# Refining a minibinder against a BYS1 domain protein

The target is a BYS1 domain protein.

Target sequence: MRLVAAISAIVAFSLASTAHAAFASVVNQCDTSVWITSTDSKTGPTTQIASTGIWSEALHFDPKTGIAITITTTKDGLWTAASTITYSYTINQASNLVYYDLDMKYGLNAAWTKGQLLVTTPYANCSSISWLHGVPPLDDRTQACQITDILLTLCAPE

Starting minibinder: DDDLDEDERRAAKNFKVIEAKVSQLVRMMKKGASPEEVEKTFKQFAPQFENSPGSDQFVSTFSQLFKTYKERHQ

Predicted complex (target, then binder):
Amino acid sequence: MRLVAAISAIVAFSLASTAHAAFASVVNQCDTSVWITSTDSKTGPTTQIASTGIWSEALHFDPKTGIAITITTTKDGLWTAASTITYSYTINQASNLVYYDLDMKYGLNAAWTKGQLLVTTPYANCSSISWLHGVPPLDDRTQACQITDILLTLCAPE
Amino acid sequence: DDDLDEDERRAAKNFKVIEAKVSQLVRMMKKGASPEEVEKTFKQFAPQFENSPGSDQFVSTFSQLFKTYKERHQ
């Protein structure tokens, strides 16, 4: 016998964040597909995400390394050194913090230049990361927040 | 167990439906729909989110996207 889940109306985006498992997510607002791979001490599968598509994983801890979610413009991009966005996080369970960061390797691809690369959390007092037209700001740095959802939006509106 | 498998299968199907609905809202925003139109469409989906306990991840995702979208259209 199962308990019926409580009905919750989340229409006004208003009151309190609900407690749930926290996720790292990527939304693709670019015009083309991207390929996303999550790597901790092991390399996970590469998944194609079409325009307007969404990718996610539950936040997790790896004792050997941080978690790197790599995003390329081609399926084999990680092997061919294509322009690569690295969206990284690590969890400190003792302090109840998630650290998140954005990096780019192998140059800027035109696919990333529309709008911005934007990392957000639900908490207004936690800093976002904003790379206008795919270009890191001068003060680009790792950010921290209480463990919560972190969202990277590719080609987000400015 | 069969209940667990059925719950997992139901969750996966609900996840895919929710993913498609959020993608539709993202597509609307990408195409420049007004914040009012986007919010109206989200409200039409709300009963599905209320009946999907595994959907709070996607609601959180949409909420983050819409907050930013609305601020830029104030």

Every structure and outcome here is computed rather than measured, with effects on binding inferred from models of the complex.

## 1. K30R

Swapping lysine for arginine at position 30, in the binder's first helix, gives a design that comes out behind the starting sequence in the prediction. K30 rests against target Q29 and forms a salt bridge with target D31, close to the like charge of target K114. Arginine keeps both the bridge and that awkward neighbour, but trades Q29 for a hydrogen bond to target S51 and contact with target T52. Binder V26 also loses touch with target V27.

Since the charge is conserved, the cost may come from fitting in arginine's broader tip. The starting sequence remains the baseline, the best design so far.

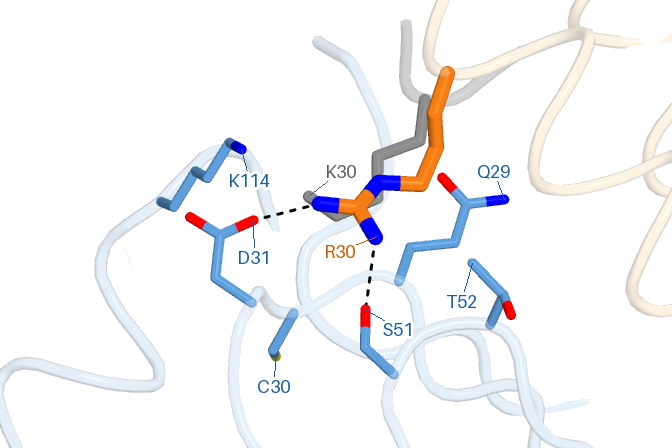
K30R, with the old side chain in gray, the new one in orange, and target residues including Q29, D31, S51, T52 and K114 in blue. These views use one predicted model apiece and draw its polar contacts as dashes; the description keeps to bonds found in a majority of the models.

## 2. V26H

V26H comes out far behind the baseline in the prediction. This first-helix valine nestles against target V27, Q29 and T52, whereas the histidine design has no reliable modelled placement on the target. A larger, polar ring probably fits poorly in a space that suits a compact hydrophobic group.

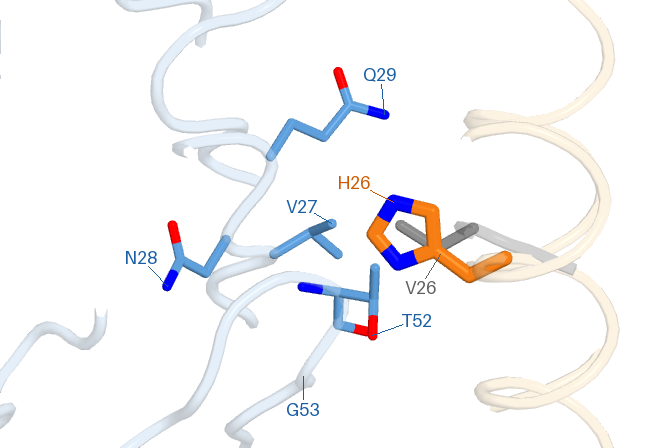
V26H beside target V27, Q29 and T52.

## 3. K30I

With isoleucine at binder position 30, the design lands far behind in the prediction. The modelled complex is too uncertain to show what isoleucine touches. It offers hydrocarbon surface, as lysine's stem does, but cannot form the salt bridge to target D31, which suggests that packing alone is not enough here.

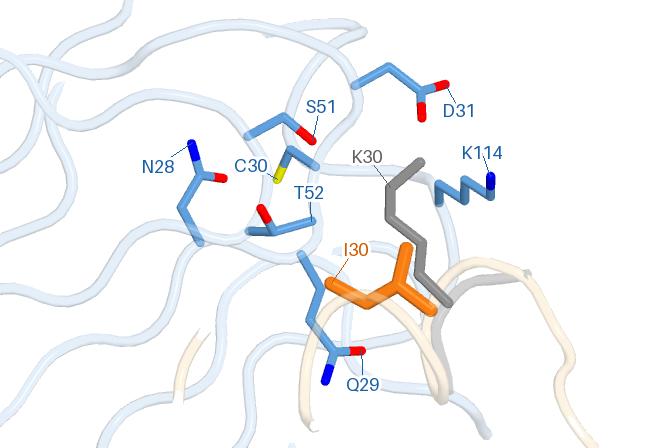
K30I laid onto the baseline pose, near target Q29, D31 and K114.

## 4. S23F

The prediction puts S23F, another first-helix replacement, far behind the baseline. The serine hydrogen-bonds to the backbone of target T52, and with phenylalanine no dependable arrangement emerges. A side chain as short as serine must sit close to its partner, so the ring may crowd the site as well as remove the bond.

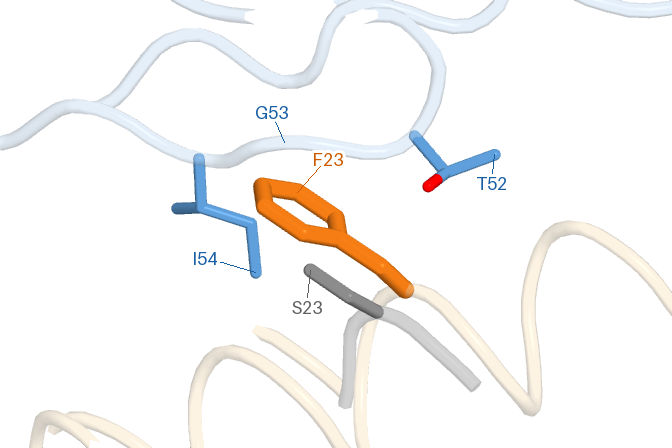
S23F overlaid on the baseline pose, with target T52, G53 and I54.

## 5. K30D

Reversing the charge at binder position 30 leaves K30D far behind in the prediction. Aspartate could in principle attract target K114, but the model settles on no convincing complex. The likelier effect is that the lysine's salt bridge with target D31 gives way to repulsion between acids.

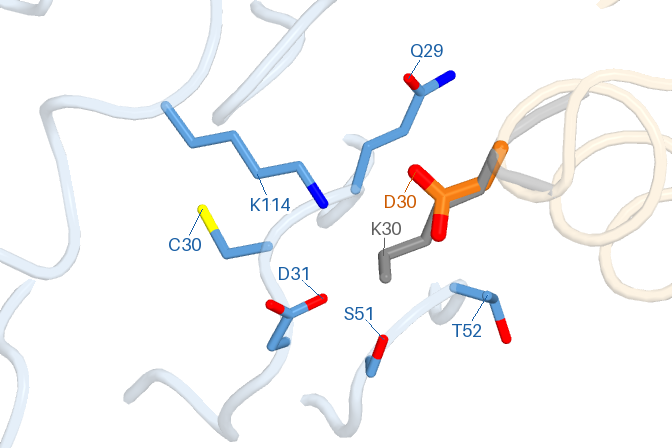
K30D placed on the baseline pose, with target Q29, D31 and K114 nearby.

## 6. R27D

R27D, also in the first helix, comes out far behind in the prediction. The arginine lies against target T52, while the aspartate design cannot be positioned with any certainty. Aspartate may be too short to supply that packing, or its negative charge may be unwelcome here. This replacement does not separate the two explanations.

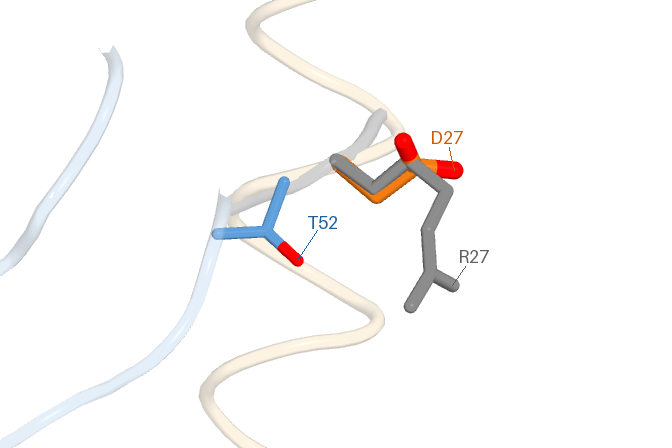
R27D superimposed on the baseline pose beside target T52.

## 7. R72L

Putting leucine at position 72, near the end of the binder's third helix, sends the design far behind in the prediction. R72 leans on target P157 and E158 and hydrogen-bonds to their backbone. No trustworthy contacts can be read for leucine, but it is shorter and its side chain donates no hydrogen bonds, so it plausibly loses this hold on the target's tail.

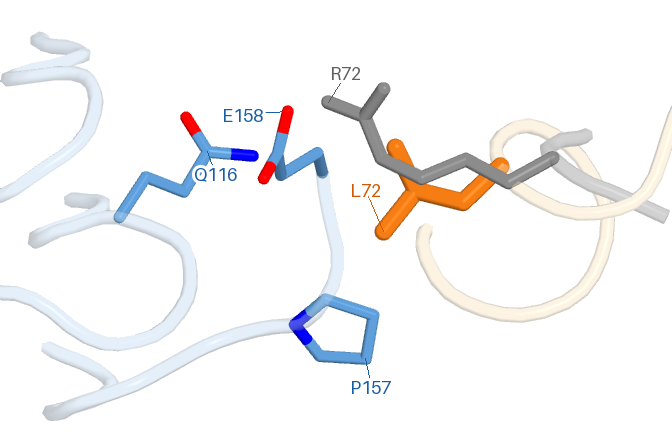
R72L laid onto the baseline pose, with target Q116, P157 and E158.

## 8. F58W

F58W enlarges an aromatic residue in the third helix and comes out behind in the prediction. Phenylalanine touches target I54, and where the tryptophan design would sit is unclear. Its double ring may be harder to accommodate there, even though the chemistry is similar.

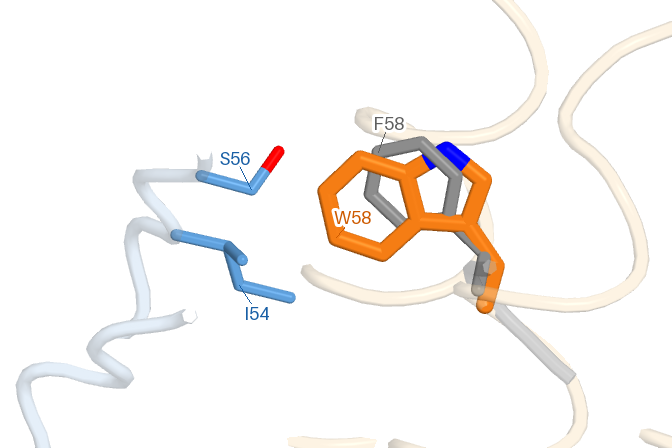
F58W next to target I54 and S56.

## 9. Q64A

Trimming binder Q64 to alanine puts the design far behind in the prediction. From the third helix, this glutamine hydrogen-bonds to target T120 and the backbone of target T121, while fitting against both and against target P122 and L151. The alanine design yields no well-defined complex. A methyl group has neither glutamine's reach nor its polar tip, and either loss could matter.

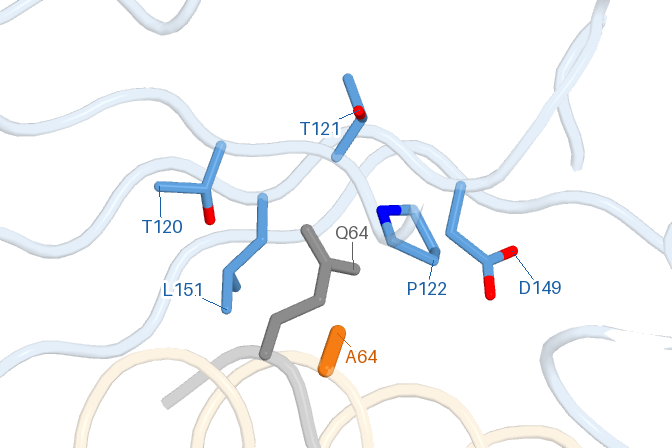
Q64A among target T120, T121, P122 and L151.

## 10. K30N

Asparagine at binder position 30 comes out far behind in the prediction, so the starting sequence is still the baseline. The model cannot place this design reliably, and a short, neutral amide cannot reproduce lysine's salt bridge to target D31.

Of the replacements tried here, arginine alone keeps the bridge, and it costs the least. That points to a need for a long, positively charged side chain, despite the nearby target K114.

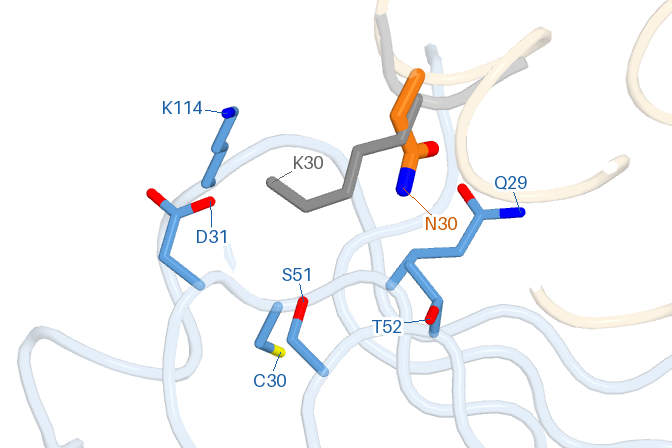
K30N overlaid on the baseline pose, near target Q29, D31 and K114.

## 11. V59T

V59T, in the third helix, comes out ahead in the prediction and becomes the baseline. Neither valine nor threonine keeps a consistent contact with the target. The binder does shift its position, however, and binder F15 now meets target F23.

Threonine has nearly the shape of valine, with a hydroxyl in place of one methyl. The benefit may be indirect, through the new seating and aromatic contact, as the contacts at position 59 itself do not explain it.

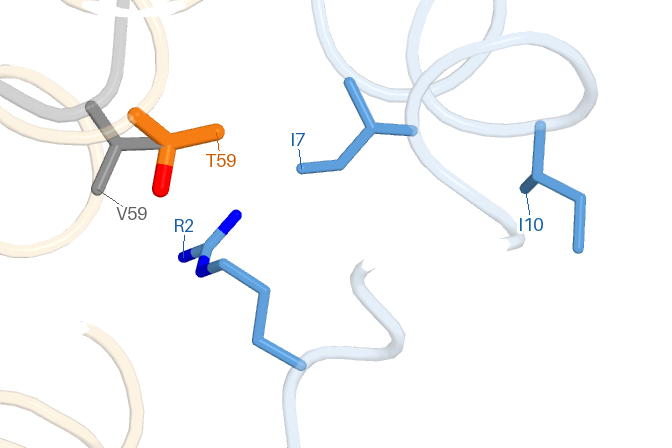
V59T shown with target R2, I7 and I10.

## 12. Q57F

Added to V59T, the third-helix replacement Q57F moves the design ahead in the prediction. Glutamine rests on target F23 and hydrogen-bonds to target S56; phenylalanine gives up that bond and packs against both. The binder shifts again, with its E19 picking up a hydrogen bond to target S56 and its T68 losing contact with target L118.

An aromatic ring is a natural partner for target F23, and the exchange may work because another binder residue takes over the polar role. The baseline is now Q57F/V59T.

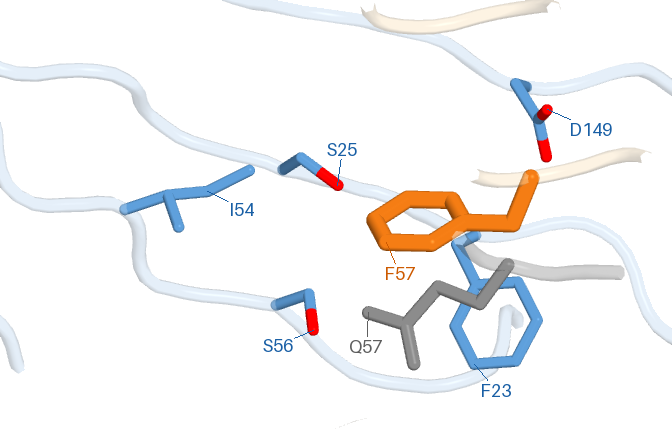
Q57F with target F23, S25, I54 and S56.

## 13. Q64F

Phenylalanine at binder position 64 falls far behind the new baseline in the prediction. Before the replacement, glutamine still hydrogen-bonds to target T120 and T121 and lies against target P122 and L151. Afterwards, the binder's placement is unresolved. With both a small and a large nonpolar residue faring badly, glutamine's hydrogen bonds look like the feature this site depends on.

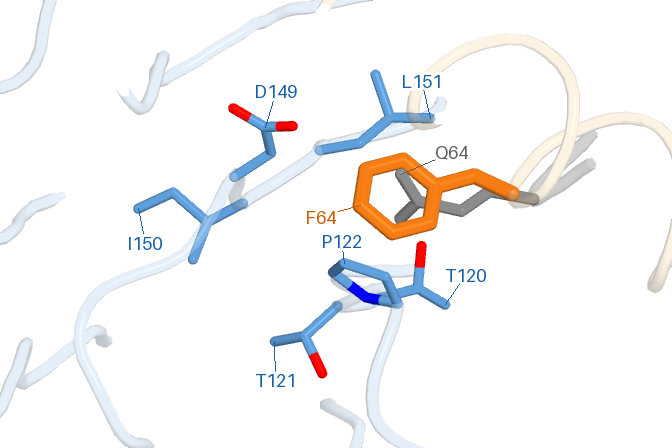
Q64F beside target T120, T121, P122 and L151.

## 14. P53T

P53T, in a binder loop, comes out about level with the baseline in the prediction. Neither residue engages the target steadily, although binder D56 loses a hydrogen bond to target H20. Apparently neither that bond nor proline's rigidity is critical. The replacement is not carried forward.

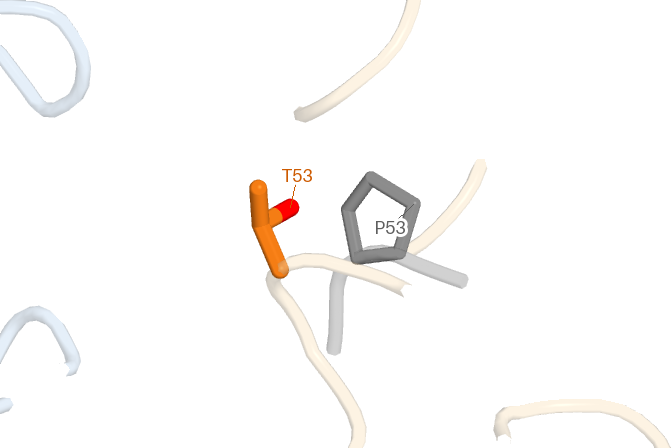
P53T in the binder, with no target residue close enough to be drawn.

## 15. D7M

Replacing D7 with methionine, early in the binder's first helix, leaves the prediction essentially unchanged. The position makes no lasting target contact either way, which probably explains why exchanging a charge for a hydrophobic chain matters so little. The baseline keeps D7.

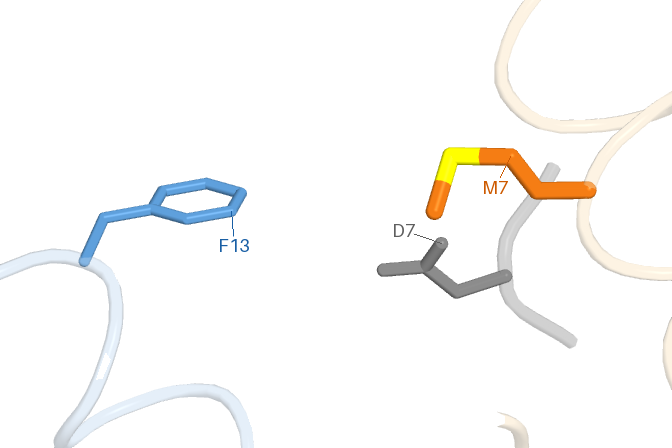
D7M shown with target F13.

## 16. R27Y

The R27Y design roughly ties with the baseline in the prediction and is not adopted. Tyrosine lies against target T52 as arginine does, though binder S23 loses its hydrogen bond to that residue.

Set beside R27D, this suggests that position 27 can do without a positive charge if the side chain is large enough to reach target T52. It also hints that the earlier S23F setback involves more than a lost hydrogen bond.

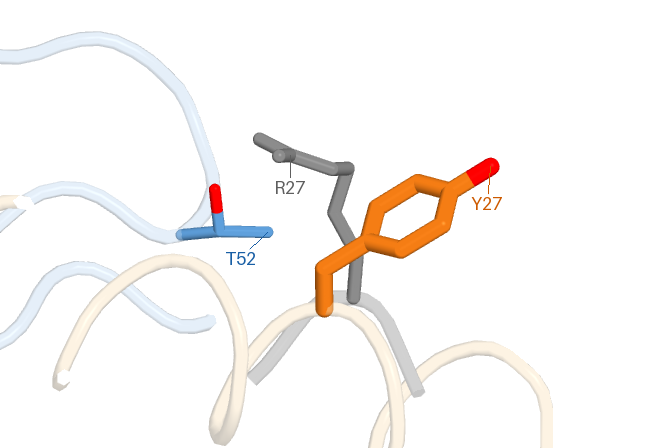
R27Y next to target T52.

## 17. E19H

With E19H in the first helix, the design comes out ahead in the prediction, and the replacement is kept. Glutamate touches target I54 and hydrogen-bonds to target S56. Histidine preserves both interactions and adds packing against target W55. Elsewhere, binder F57 gains contact with target I54, while binder D56 loses its hydrogen bond to target H20.

Histidine combines a flat ring with nitrogens that can hydrogen-bond, which probably suits a target strand carrying both hydrophobic and polar groups.

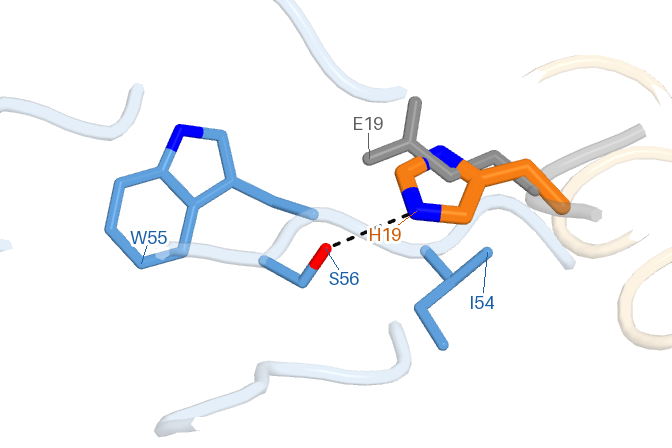
E19H alongside target I54, W55 and S56.

## What this target wants from a binder

The best design overall is E19H/Q57F/V59T, which comes out far ahead of the starting sequence in the prediction and has a confidently modelled interface.

Final sequence: DDDLDEDERRAAKNFKVIHAKVSQLVRMMKKGASPEEVEKTFKQFAPQFENSPGSDFFTSTFSQLFKTYKERHQ

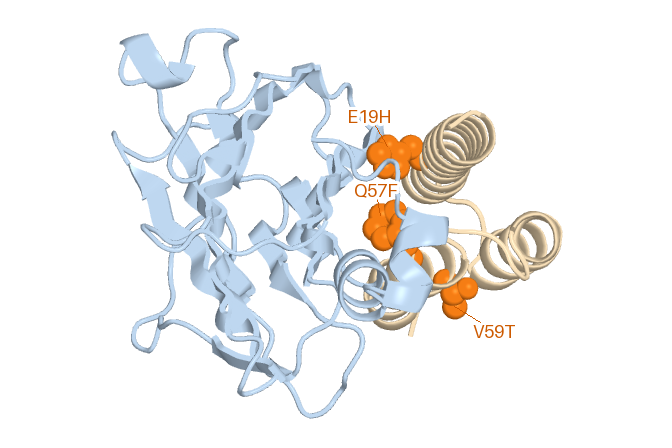
The whole final complex, with the target in pale blue, the binder in pale orange, and the side chains of E19H/Q57F/V59T as orange spheres.

The predictions favor a binder whose first and third helices cover the target's strands and reach its neighbouring loops with polar side chains. The gains cluster around target F23 and I54 to S56, where rings do well: phenylalanine at binder position 57, and a hydrogen-bonding histidine at 19. Threonine at 59 appears to help indirectly, with binder F15 joining the same patch. Binder V22 and L65 add hydrophobic contacts and binder S60 hydrogen-bonds to target D149, though no replacement tests their importance.

At the loops, the predictions favor the original chemistry. Binder position 30 does best with lysine, paired with target D31, and position 64 with glutamine, bonded to target T120 and T121. Arginine is preferred to leucine at 72, beside target P157. Around target T52, the binder is best served by a small serine at 23, a compact valine at 26, and a large side chain such as arginine or tyrosine at 27.

The replacements to avoid, according to these models, are those that add bulk at binder positions 23, 26 or 58, remove the positive charge at 30, put aspartate at 27, or make 64 or 72 nonpolar.